Stepwise editing of a nanobody against a bacillar SDR family oxidoreductase

The target was an NAD(P)-dependent oxidoreductase of the SDR family from Bacilli, and the sequence used may represent one domain of it. The site comprised helix residues Gln41, Asn45, Ile48, Asp49, Lys52, Ser75, Ala78 and Ala79, strand residues Val59 to Ala62 and Pro64, and loop residues Ala58, Tyr65, Phe80, Pro81 and Asp84. All structures and outcomes described here were computed, and none was measured in an assay.

Target sequence: MNLDLRGKTALVTGSTSGIGKAIAASLAKEGASVIINGRRQEKVNQTIDELKGQFPEAVLQAAPYDLGTEKGCQSLLAAFPDGDI

Starting nanobody (VHH): QVQLQESGGGLVQTGGSLRLSCKASGRTSSLRSMAWSRQAPGKQREFVASIILAAGNSYYSGSVKGRFTVSRDNAKETVYLQMNDLKPEDSAVYYCAAARKVYLGRYLSYFEYWGRGTQVTVSS

This is the structural model for those sequences.
Amino acid sequence: MNLDLRGKTALVTGSTSGIGKAIAASLAKEGASVIINGRRQEKVNQTIDELKGQFPEAVLQAAPYDLGTEKGCQSLLAAFPDGDI
Amino acid sequence: QVQLQESGGGLVQTGGSLRLSCKASGRTSSLRSMAWSRQAPGKQREFVASIILAAGNSYYSGSVKGRFTVSRDNAKETVYLQMNDLKPEDSAVYYCAAARKVYLGRYLSYFEYWGRGTQVTVSS
């Protein structure tokens, strides 16, 4: 499938493993800028490194925040203010 | 455009400390992350540390973790690198970098703006 998502930004919650990681990979392949999310910073960085290796032109951003908590959601909004997503 | 200016480099003895500063100027409101890298003579530029400006998350290369601390003062549009327990292998030109993307990893190609560097020399 070729959706041509250049110029679009996608947040994929829980994207350091499993289905979330597969969705992030598919979106990056179609040209989207993808925000990788997980609770553990090192897993987020590892996922970005892996996807960048697979898709060298991909634009991948980090959201190492637990979105099941208010603090994690507030940190996400601080890092990606209005207009970034 | 964004300009980055490093300061605080110099000559220090093994085991000593230095604090580098990087001041951003120009169109800084779009910046989201900043980093430090270094390059010793004859070596490739290597990642040192990065920080997400708004949230304060930081990330370090293994060679400096536990000895170096990156921090920011958003009101002054400045990031710092506190370097403790310095070793001769830390000798390099240290470069500040900045990006409009939220990035906390080691790929230096994500950083769009670069300073001119400041020399750090650690004598034995």
């Amino acid at each position: 499938m070729n959706l041509d998502l250049r110029g679009k930004t996608a947040l994929v919650t829980g994207s350091t493993s499993g289905i979330g990681k597969a969705i992030a990979a598919s979106l990056a392949k179609e040209g989207a800028s993808v925000i990788i999310n997980g609770r553990r910073q090192e897993k987020v960085n590892q996922t970005i490194d892996e996807l960048k290796g697979q898709f060298p032109e991909a634009v991948l951003q980090a959201a190492p925040y637990d979105l099941g908590t208010e603090k994690g959601c507030q940190s996400l909004l601080a890092a990606f203010p209005d207009g970034d997503i | 455009q964004v300009q980055l200016q490093e300061s605080g480099g110099g000559l220090v003895q093994t085991g000593g400390s230095l604090r580098l500063s990087c001041k951003a100027s120009g169109r800084t409101s779009s910046l989201r992350s900043m980093a430090w890298s270094r390059q010793a003579p004859g070596k490739q530029r290597e990642f040192v540390a990065s920080i997400i400006l708004a949230a304060g998350n930081s990330y370090y290369s293994g060679s400096v973790k536990g000895r170096f601390t990156v921090s920011r003062d958003n009101a002054k549009e400045t990031v710092y690198l506190q370097m403790n327990d310095l070793k001769p292998e830390d000798s390099a030109v240290y470069y500040c970098a900045a990006a409009r993307k939220v990035y906390l990893g080691r790929y230096l190609s994500y950083f769009e703006y670069w300073g001119r560097g400041t020399q750090v020399t650690v004598s034995s």

Residues were numbered sequentially along each chain, not by an antibody scheme. In the starting model, the binder's CDR3 lay against the target's strand and the helix spanning Gln41 to Lys52. CDR2 met target Gln41, Tyr65 and Ala78, while CDR1 reached Pro81 and Asp84. Each step edited the running best, initially this design, and was compared with it.

Step 1. Lysine in place of Arg32 and glycine in place of Lys101 were together predicted to be harmful, and were not kept. Binder Arg32 had rested on target Pro81 and formed a salt bridge with Asp84, while Lys101 lay against target Val59 and Gln61. The variant could not be placed reliably. Lysine's shorter reach and the loss of a side chain at 101 were both possible causes.

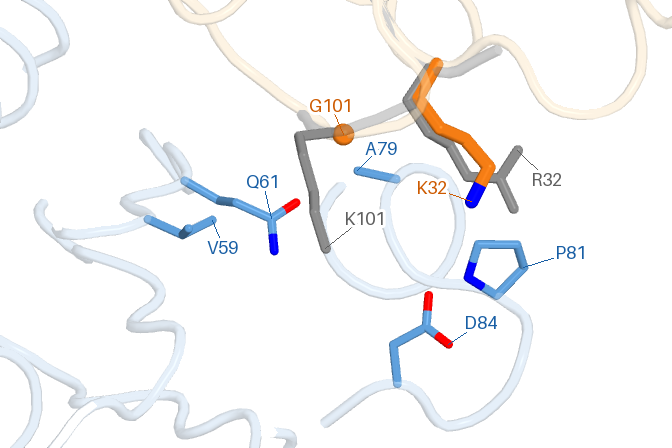
Lysine in place of Arg32 and glycine in place of Lys101 near target Val59, Gln61, Pro81 and Asp84, with old side chains gray, new ones orange and target residues blue. The close-ups each come from a single predicted structure, whose polar contacts are dashed; the text follows the consensus of the predictions, so the two can differ.

Step 2. With lysine in place of Ser58 and histidine in place of Tyr107, the design came out ahead in the prediction and became the running best. Binder position 58 kept its hydrogen bond to target Gln41, which was made through the backbone. Tyr107 had leaned on target Asp49 and Lys52, whereas His107 hydrogen-bonded to Asp49. A compact polar ring may have suited that carboxylate, although neither edit was tested alone.

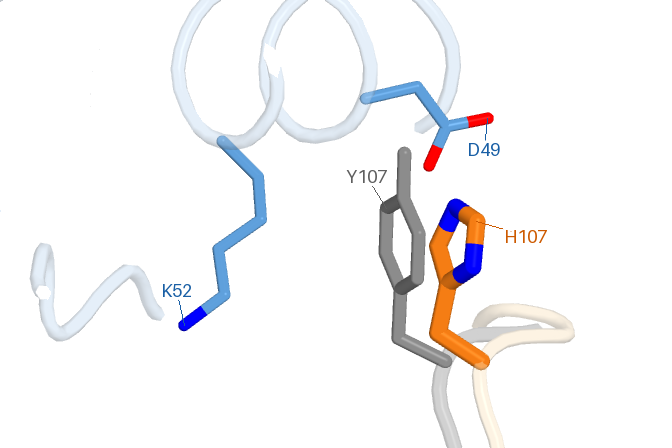
Histidine in place of Tyr107, with target Asp49 and Lys52.

Step 3. Phenylalanine in place of Val102, with valine in place of Tyr103, came out far behind in the prediction. Binder Val102 had hydrogen-bonded through its backbone to target Gln61 and the backbone of Ala62, its side chain resting on Ala79 and Phe80. Tyr103 had only grazed target Ile48, Asp49 and Leu60. No dependable binding arrangement emerged, perhaps because a large ring at 102 pushed the loop off the strand, though the loss of Tyr103 may also have mattered.

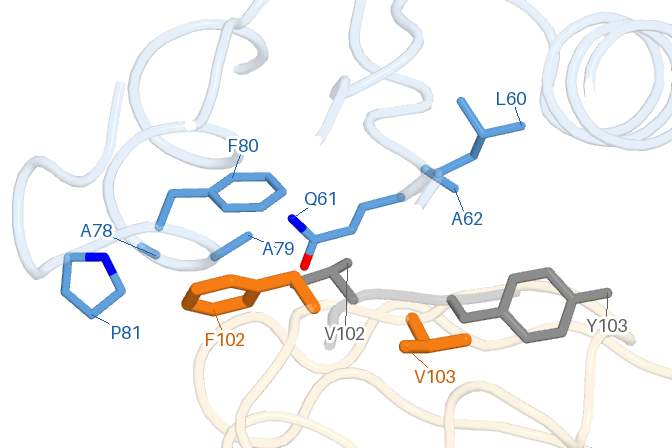
Phenylalanine in place of Val102 and valine in place of Tyr103, with target Leu60, Gln61, Ala62, Ala79 and Phe80.

Step 4. Arginine in place of Lys101 and threonine in place of Val102 were predicted to be very harmful as a pair. Binder Arg101 still lay on target Gln61 but left Val59. Thr102 retained the backbone bonds and the contact with target Phe80, but exchanged packing on Ala79 for a hydrogen bond to its backbone. Threonine resembles valine in shape, so one possible cost was a hydroxyl in a nonpolar spot.

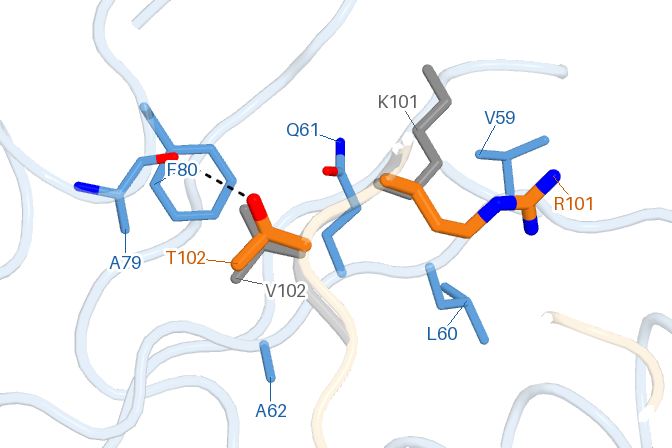
Threonine in place of Val102 and arginine in place of Lys101, with target Val59, Gln61, Ala62, Ala79 and Phe80.

Step 5. Valine in place of Ala55 and proline in place of Lys101 put the design far ahead in the prediction, and both were carried forward. Binder Ala55 had touched only target Tyr65, whereas Val55 also reached Ser75 and Ala79. Pro101 lay against target Val59 and Gln61, as lysine had. Valine plausibly filled spare room and proline may have stiffened CDR3, but their contributions were not separated.

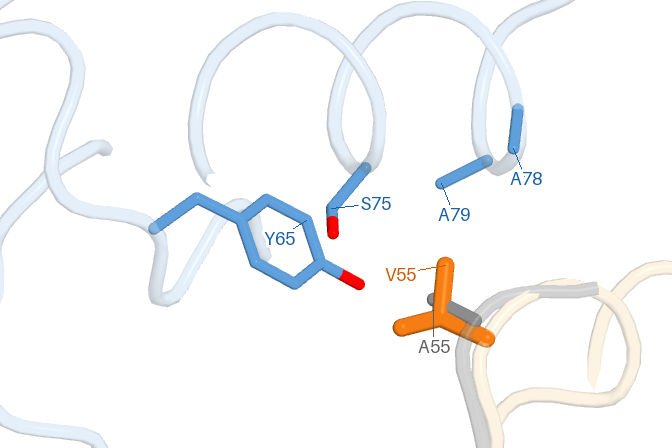
Valine in place of Ala55, with target Tyr65, Ser75, Ala78 and Ala79.

Step 6. The design with glutamate in place of Ala54 and leucine in place of Tyr110 fell far behind in the prediction. Binder Ala54 had sat against target Ala78, and Tyr110 had lain on target Lys52 while hydrogen-bonding to the Leu60 backbone. The variant's position on the target was uncertain. Glutamate brought charge and bulk to a small nonpolar contact, and leucine could not supply tyrosine's hydrogen bond, so either could have been responsible.

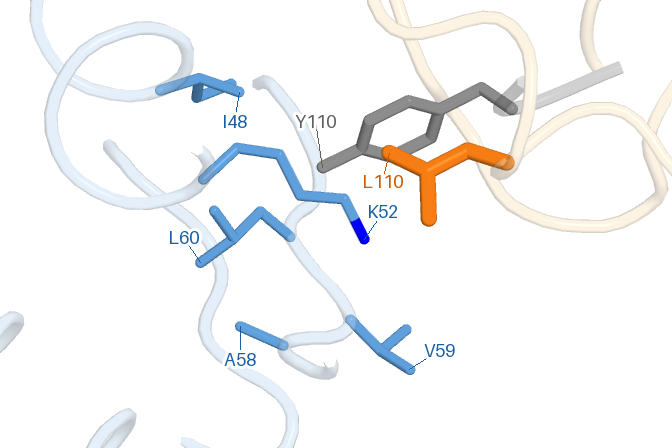
Leucine in place of Tyr110, with target Ile48, Lys52, Ala58 and Leu60.

Step 7. Histidine in place of Arg32, made alone, was predicted to be very harmful. In the running best, binder Arg32 rested on target Pro81, although that model lacked the salt bridge to Asp84. His32 merely brushed target Ala79, and binder Ala54 lost its contact with Ala78. Histidine, shorter and mostly uncharged, probably could not reach this acidic loop as arginine did.

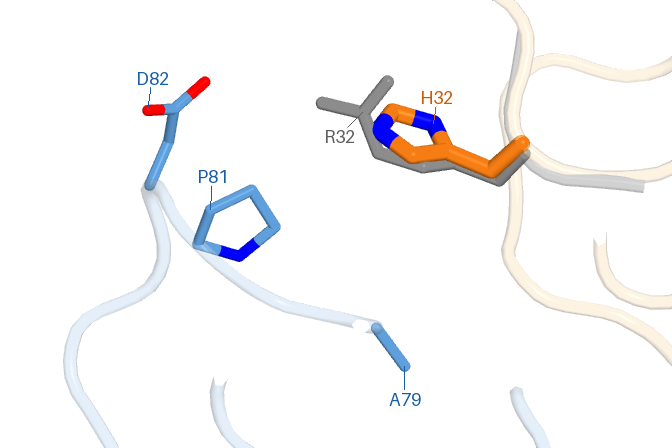
Histidine in place of Arg32, with target Ala79, Pro81 and Asp82.

Step 8. Glutamine in place of Ile52 and tryptophan in place of Pro101 came out behind in the prediction. Binder Ile52 had lightly touched target Ala62, Pro64 and Tyr65, while Gln52 only skimmed Ala79. Trp101 kept proline's partners, target Val59 and Gln61. Elsewhere, binder Arg32 gained a salt bridge to target Asp82, Leu104 met Ala62 and Tyr110 packed against Leu60, but Ala54 came away from Ala78. The added contacts thus brought no net predicted benefit.

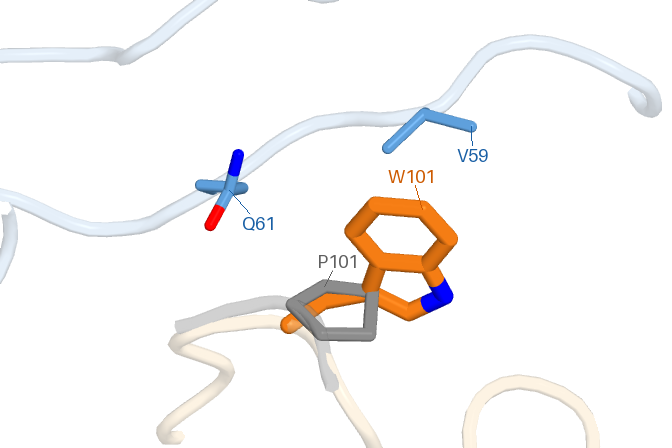
Tryptophan in place of Pro101, with target Val59 and Gln61.

Step 9. Arginine in place of Pro101, with phenylalanine in place of Tyr110, was predicted to be harmless but no better, so the running best stood. Binder Arg101 lay on target Val59 and Gln61. Phe110 gave up the hydrogen bond to the Leu60 backbone and nestled against target Ile48, Lys52 and Leu60, which may have compensated. The tolerance of arginine here cast suspicion on Thr102 in step 4, although the surrounding sequence differed.

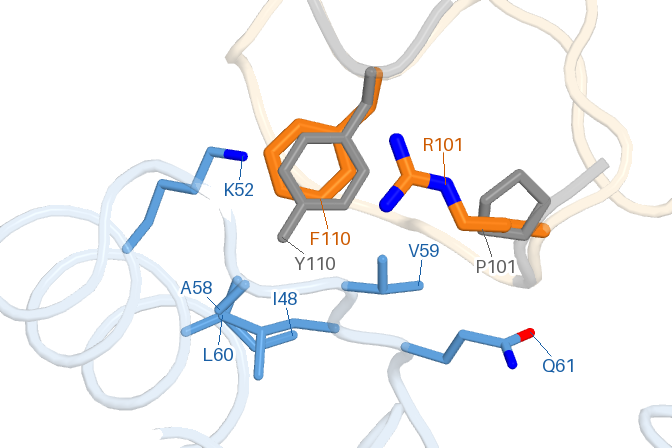
Phenylalanine in place of Tyr110 and arginine in place of Pro101, with target Ile48, Lys52, Val59, Leu60 and Gln61.

Step 10. Leucine in place of Ile52 and glycine in place of Tyr59 left the design behind in the prediction. Both binder positions touched the target only faintly, before and after. Binder Asn57 and Tyr103 gained hydrogen bonds to target Gln41 and Asp49, respectively. However, Arg32 left target Pro81, Ala54 left Ala78, and Leu104 lost its backbone bond to Asn45. These scattered changes suggested that one or both original residues helped position the loops.

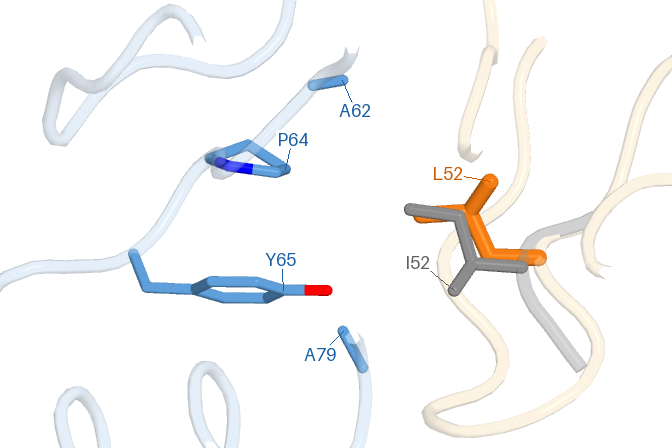
Leucine in place of Ile52, with target Ala62, Pro64, Tyr65 and Ala79.

Step 11. On its own, asparagine in place of Val55 was predicted to be very harmful. Binder Val55 had fitted among target Tyr65, Ser75 and Ala79, and the variant had no well-defined placement. Since alanine and valine were both accommodated, the likely problem was a polar amide shielded from water without suitable hydrogen-bond partners.

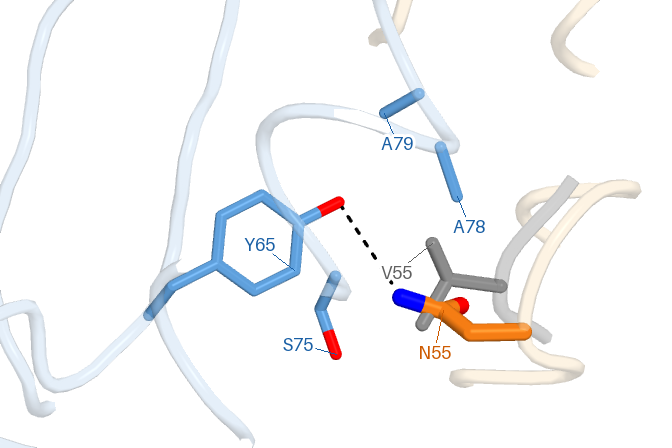
Asparagine in place of Val55, with target Tyr65, Ser75, Ala78 and Ala79.

Step 12. Aspartate in place of Tyr110 was predicted to be helpful, and this design became the running best. Binder Asp110 traded tyrosine's packing on target Lys52 and its bond to the Leu60 backbone for a salt bridge with Lys52. Binder Tyr103 settled onto target Val59 and Leu60, and His107 onto Asp49, while Pro101 left Val59. The gain probably reflected charge pairing, and perhaps room freed for Tyr103.

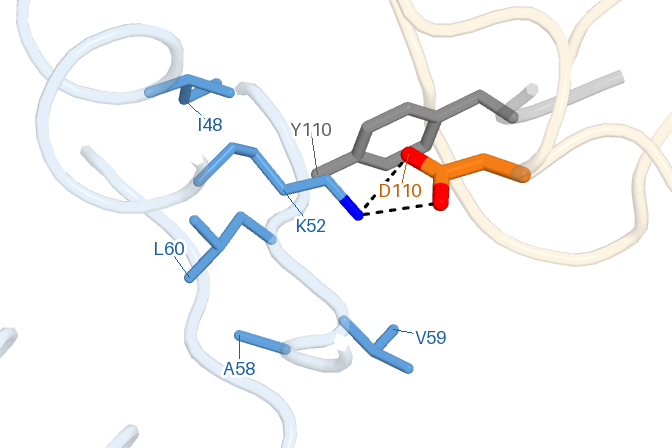
Aspartate in place of Tyr110, with target Ile48, Lys52, Val59 and Leu60.

Step 13. With arginine in place of Asn57 and lysine in place of Tyr103, the design came out far behind in the prediction. Binder Asn57 had both packed against and hydrogen-bonded to target Tyr65, and Tyr103 had covered target Val59 and Leu60. The variant yielded no trustworthy complex. Arginine may have been too long for asparagine's role, or lysine too polar for the strand's hydrophobic residues.

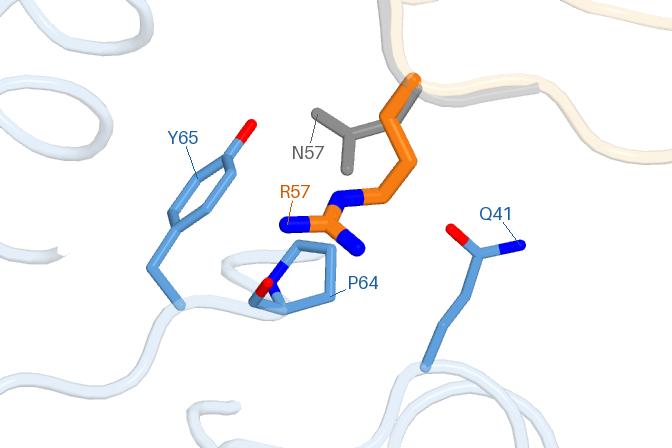
Arginine in place of Asn57, with the variant laid onto the earlier design's pose, near target Gln41, Pro64 and Tyr65.

Step 14. Phenylalanine in place of Tyr103 came out about level in the prediction and was not adopted. Binder Phe103 kept the packing on target Val59 and Leu60 and extended it to Gln61. This implied that the contact relied on the ring and had little need of the hydroxyl.

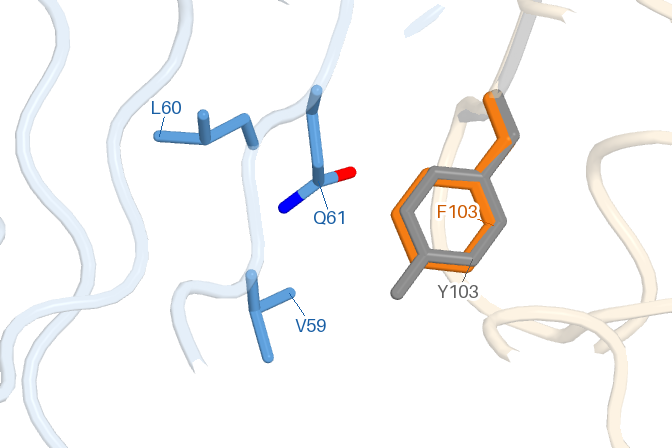
Phenylalanine in place of Tyr103, with target Val59, Leu60 and Gln61.

Step 15. Glycine in place of Leu104 and leucine in place of Gly105 were together predicted to be very harmful. Binder Leu104 had lain against target Gln41, its backbone bonded to Asn45, but Gly104 only brushed Asn45 and Ala62. Gly105 had grazed Asn45, and Leu105 found no stable partner. Binder Tyr59 picked up target Gln41, while Tyr103 lifted off Val59 and Leu60. Moving the leucine along by one position apparently reshaped the loop.

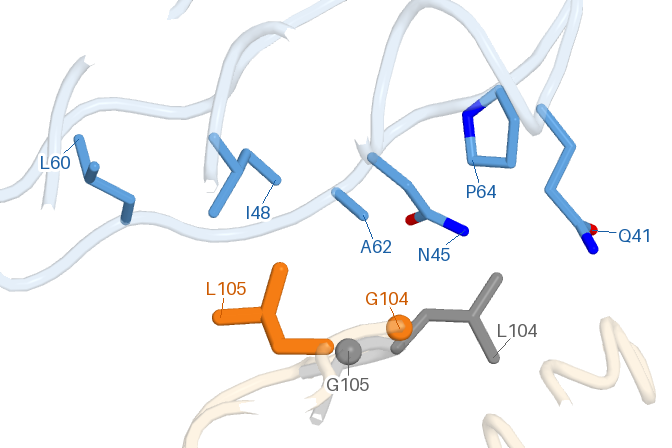
Glycine in place of Leu104 and leucine in place of Gly105, with target Gln41, Asn45, Leu60 and Ala62.

Step 16. Asparagine in place of Arg32 and tyrosine in place of Ile52 came out far behind in the prediction. Binder Arg32 had engaged target Pro81 and Asp84, while Ile52 sat loosely beside Ala62, Pro64, Tyr65 and Ala79. No convincing placement was found. Asparagine lacked arginine's length and charge, and tyrosine may have crowded the interface.

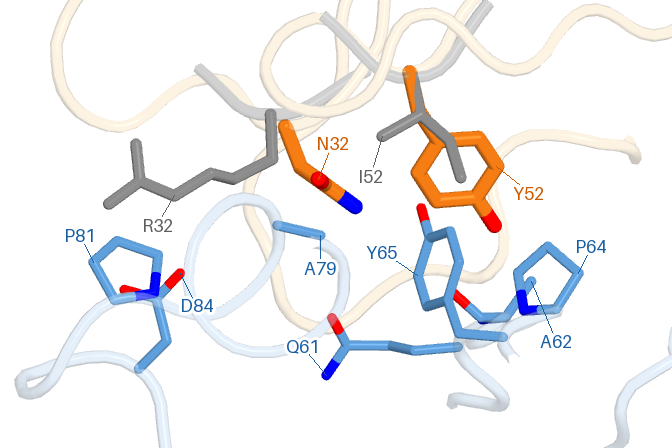
Tyrosine in place of Ile52 and asparagine in place of Arg32, with the variant laid onto the earlier design's pose, near target Pro64, Tyr65, Pro81 and Asp84.

The best design overall was that of step 12, carrying Val55, Lys58, Pro101, His107 and Asp110. It came out far ahead of the start in the prediction, with a confidently modelled interface.

Final sequence: QVQLQESGGGLVQTGGSLRLSCKASGRTSSLRSMAWSRQAPGKQREFVASIILAVGNKYYSGSVKGRFTVSRDNAKETVYLQMNDLKPEDSAVYYCAAARPVYLGRHLSDFEYWGRGTQVTVSS

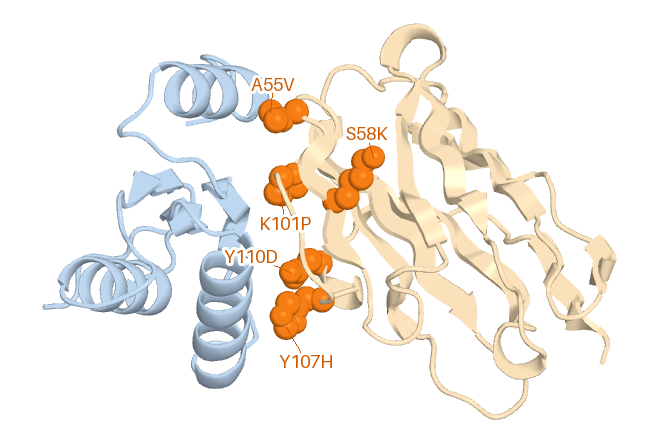
The whole final complex, with the target pale blue, the binder pale orange and side chains that differ from the start as orange spheres.

At the target's strand, the predictions favored binder Val102, with its backbone bonded to Gln61 and Ala62 and its small nonpolar side chain on Phe80, followed by an aromatic ring at 103 over Val59 and Leu60. Position 101 was more permissive, accommodating proline, lysine or arginine. Along the helix, they favored Leu104 against target Gln41 and Asn45, Arg106 (never varied) and His107 at Asp49, and an acidic residue at 110 facing Lys52. Around target Tyr65, Ala78 and Ala79, the favored arrangement was small nonpolar residues at binder positions 54 and 55, beside the hydrogen-bonding Asn57. Arginine at 32 was preferred for target Pro81 and Asp84.

The clearest edits to avoid, each predicted to be harmful alone, were histidine at 32 and polar asparagine at 55. Evidence from paired edits also argued, less firmly, against other shorter residues at 32, charge at 54, bulk or polarity at 102, positive charge at 57 or 103, swapping Leu104 with Gly105, and replacing Ile52 despite its faint contact with the target.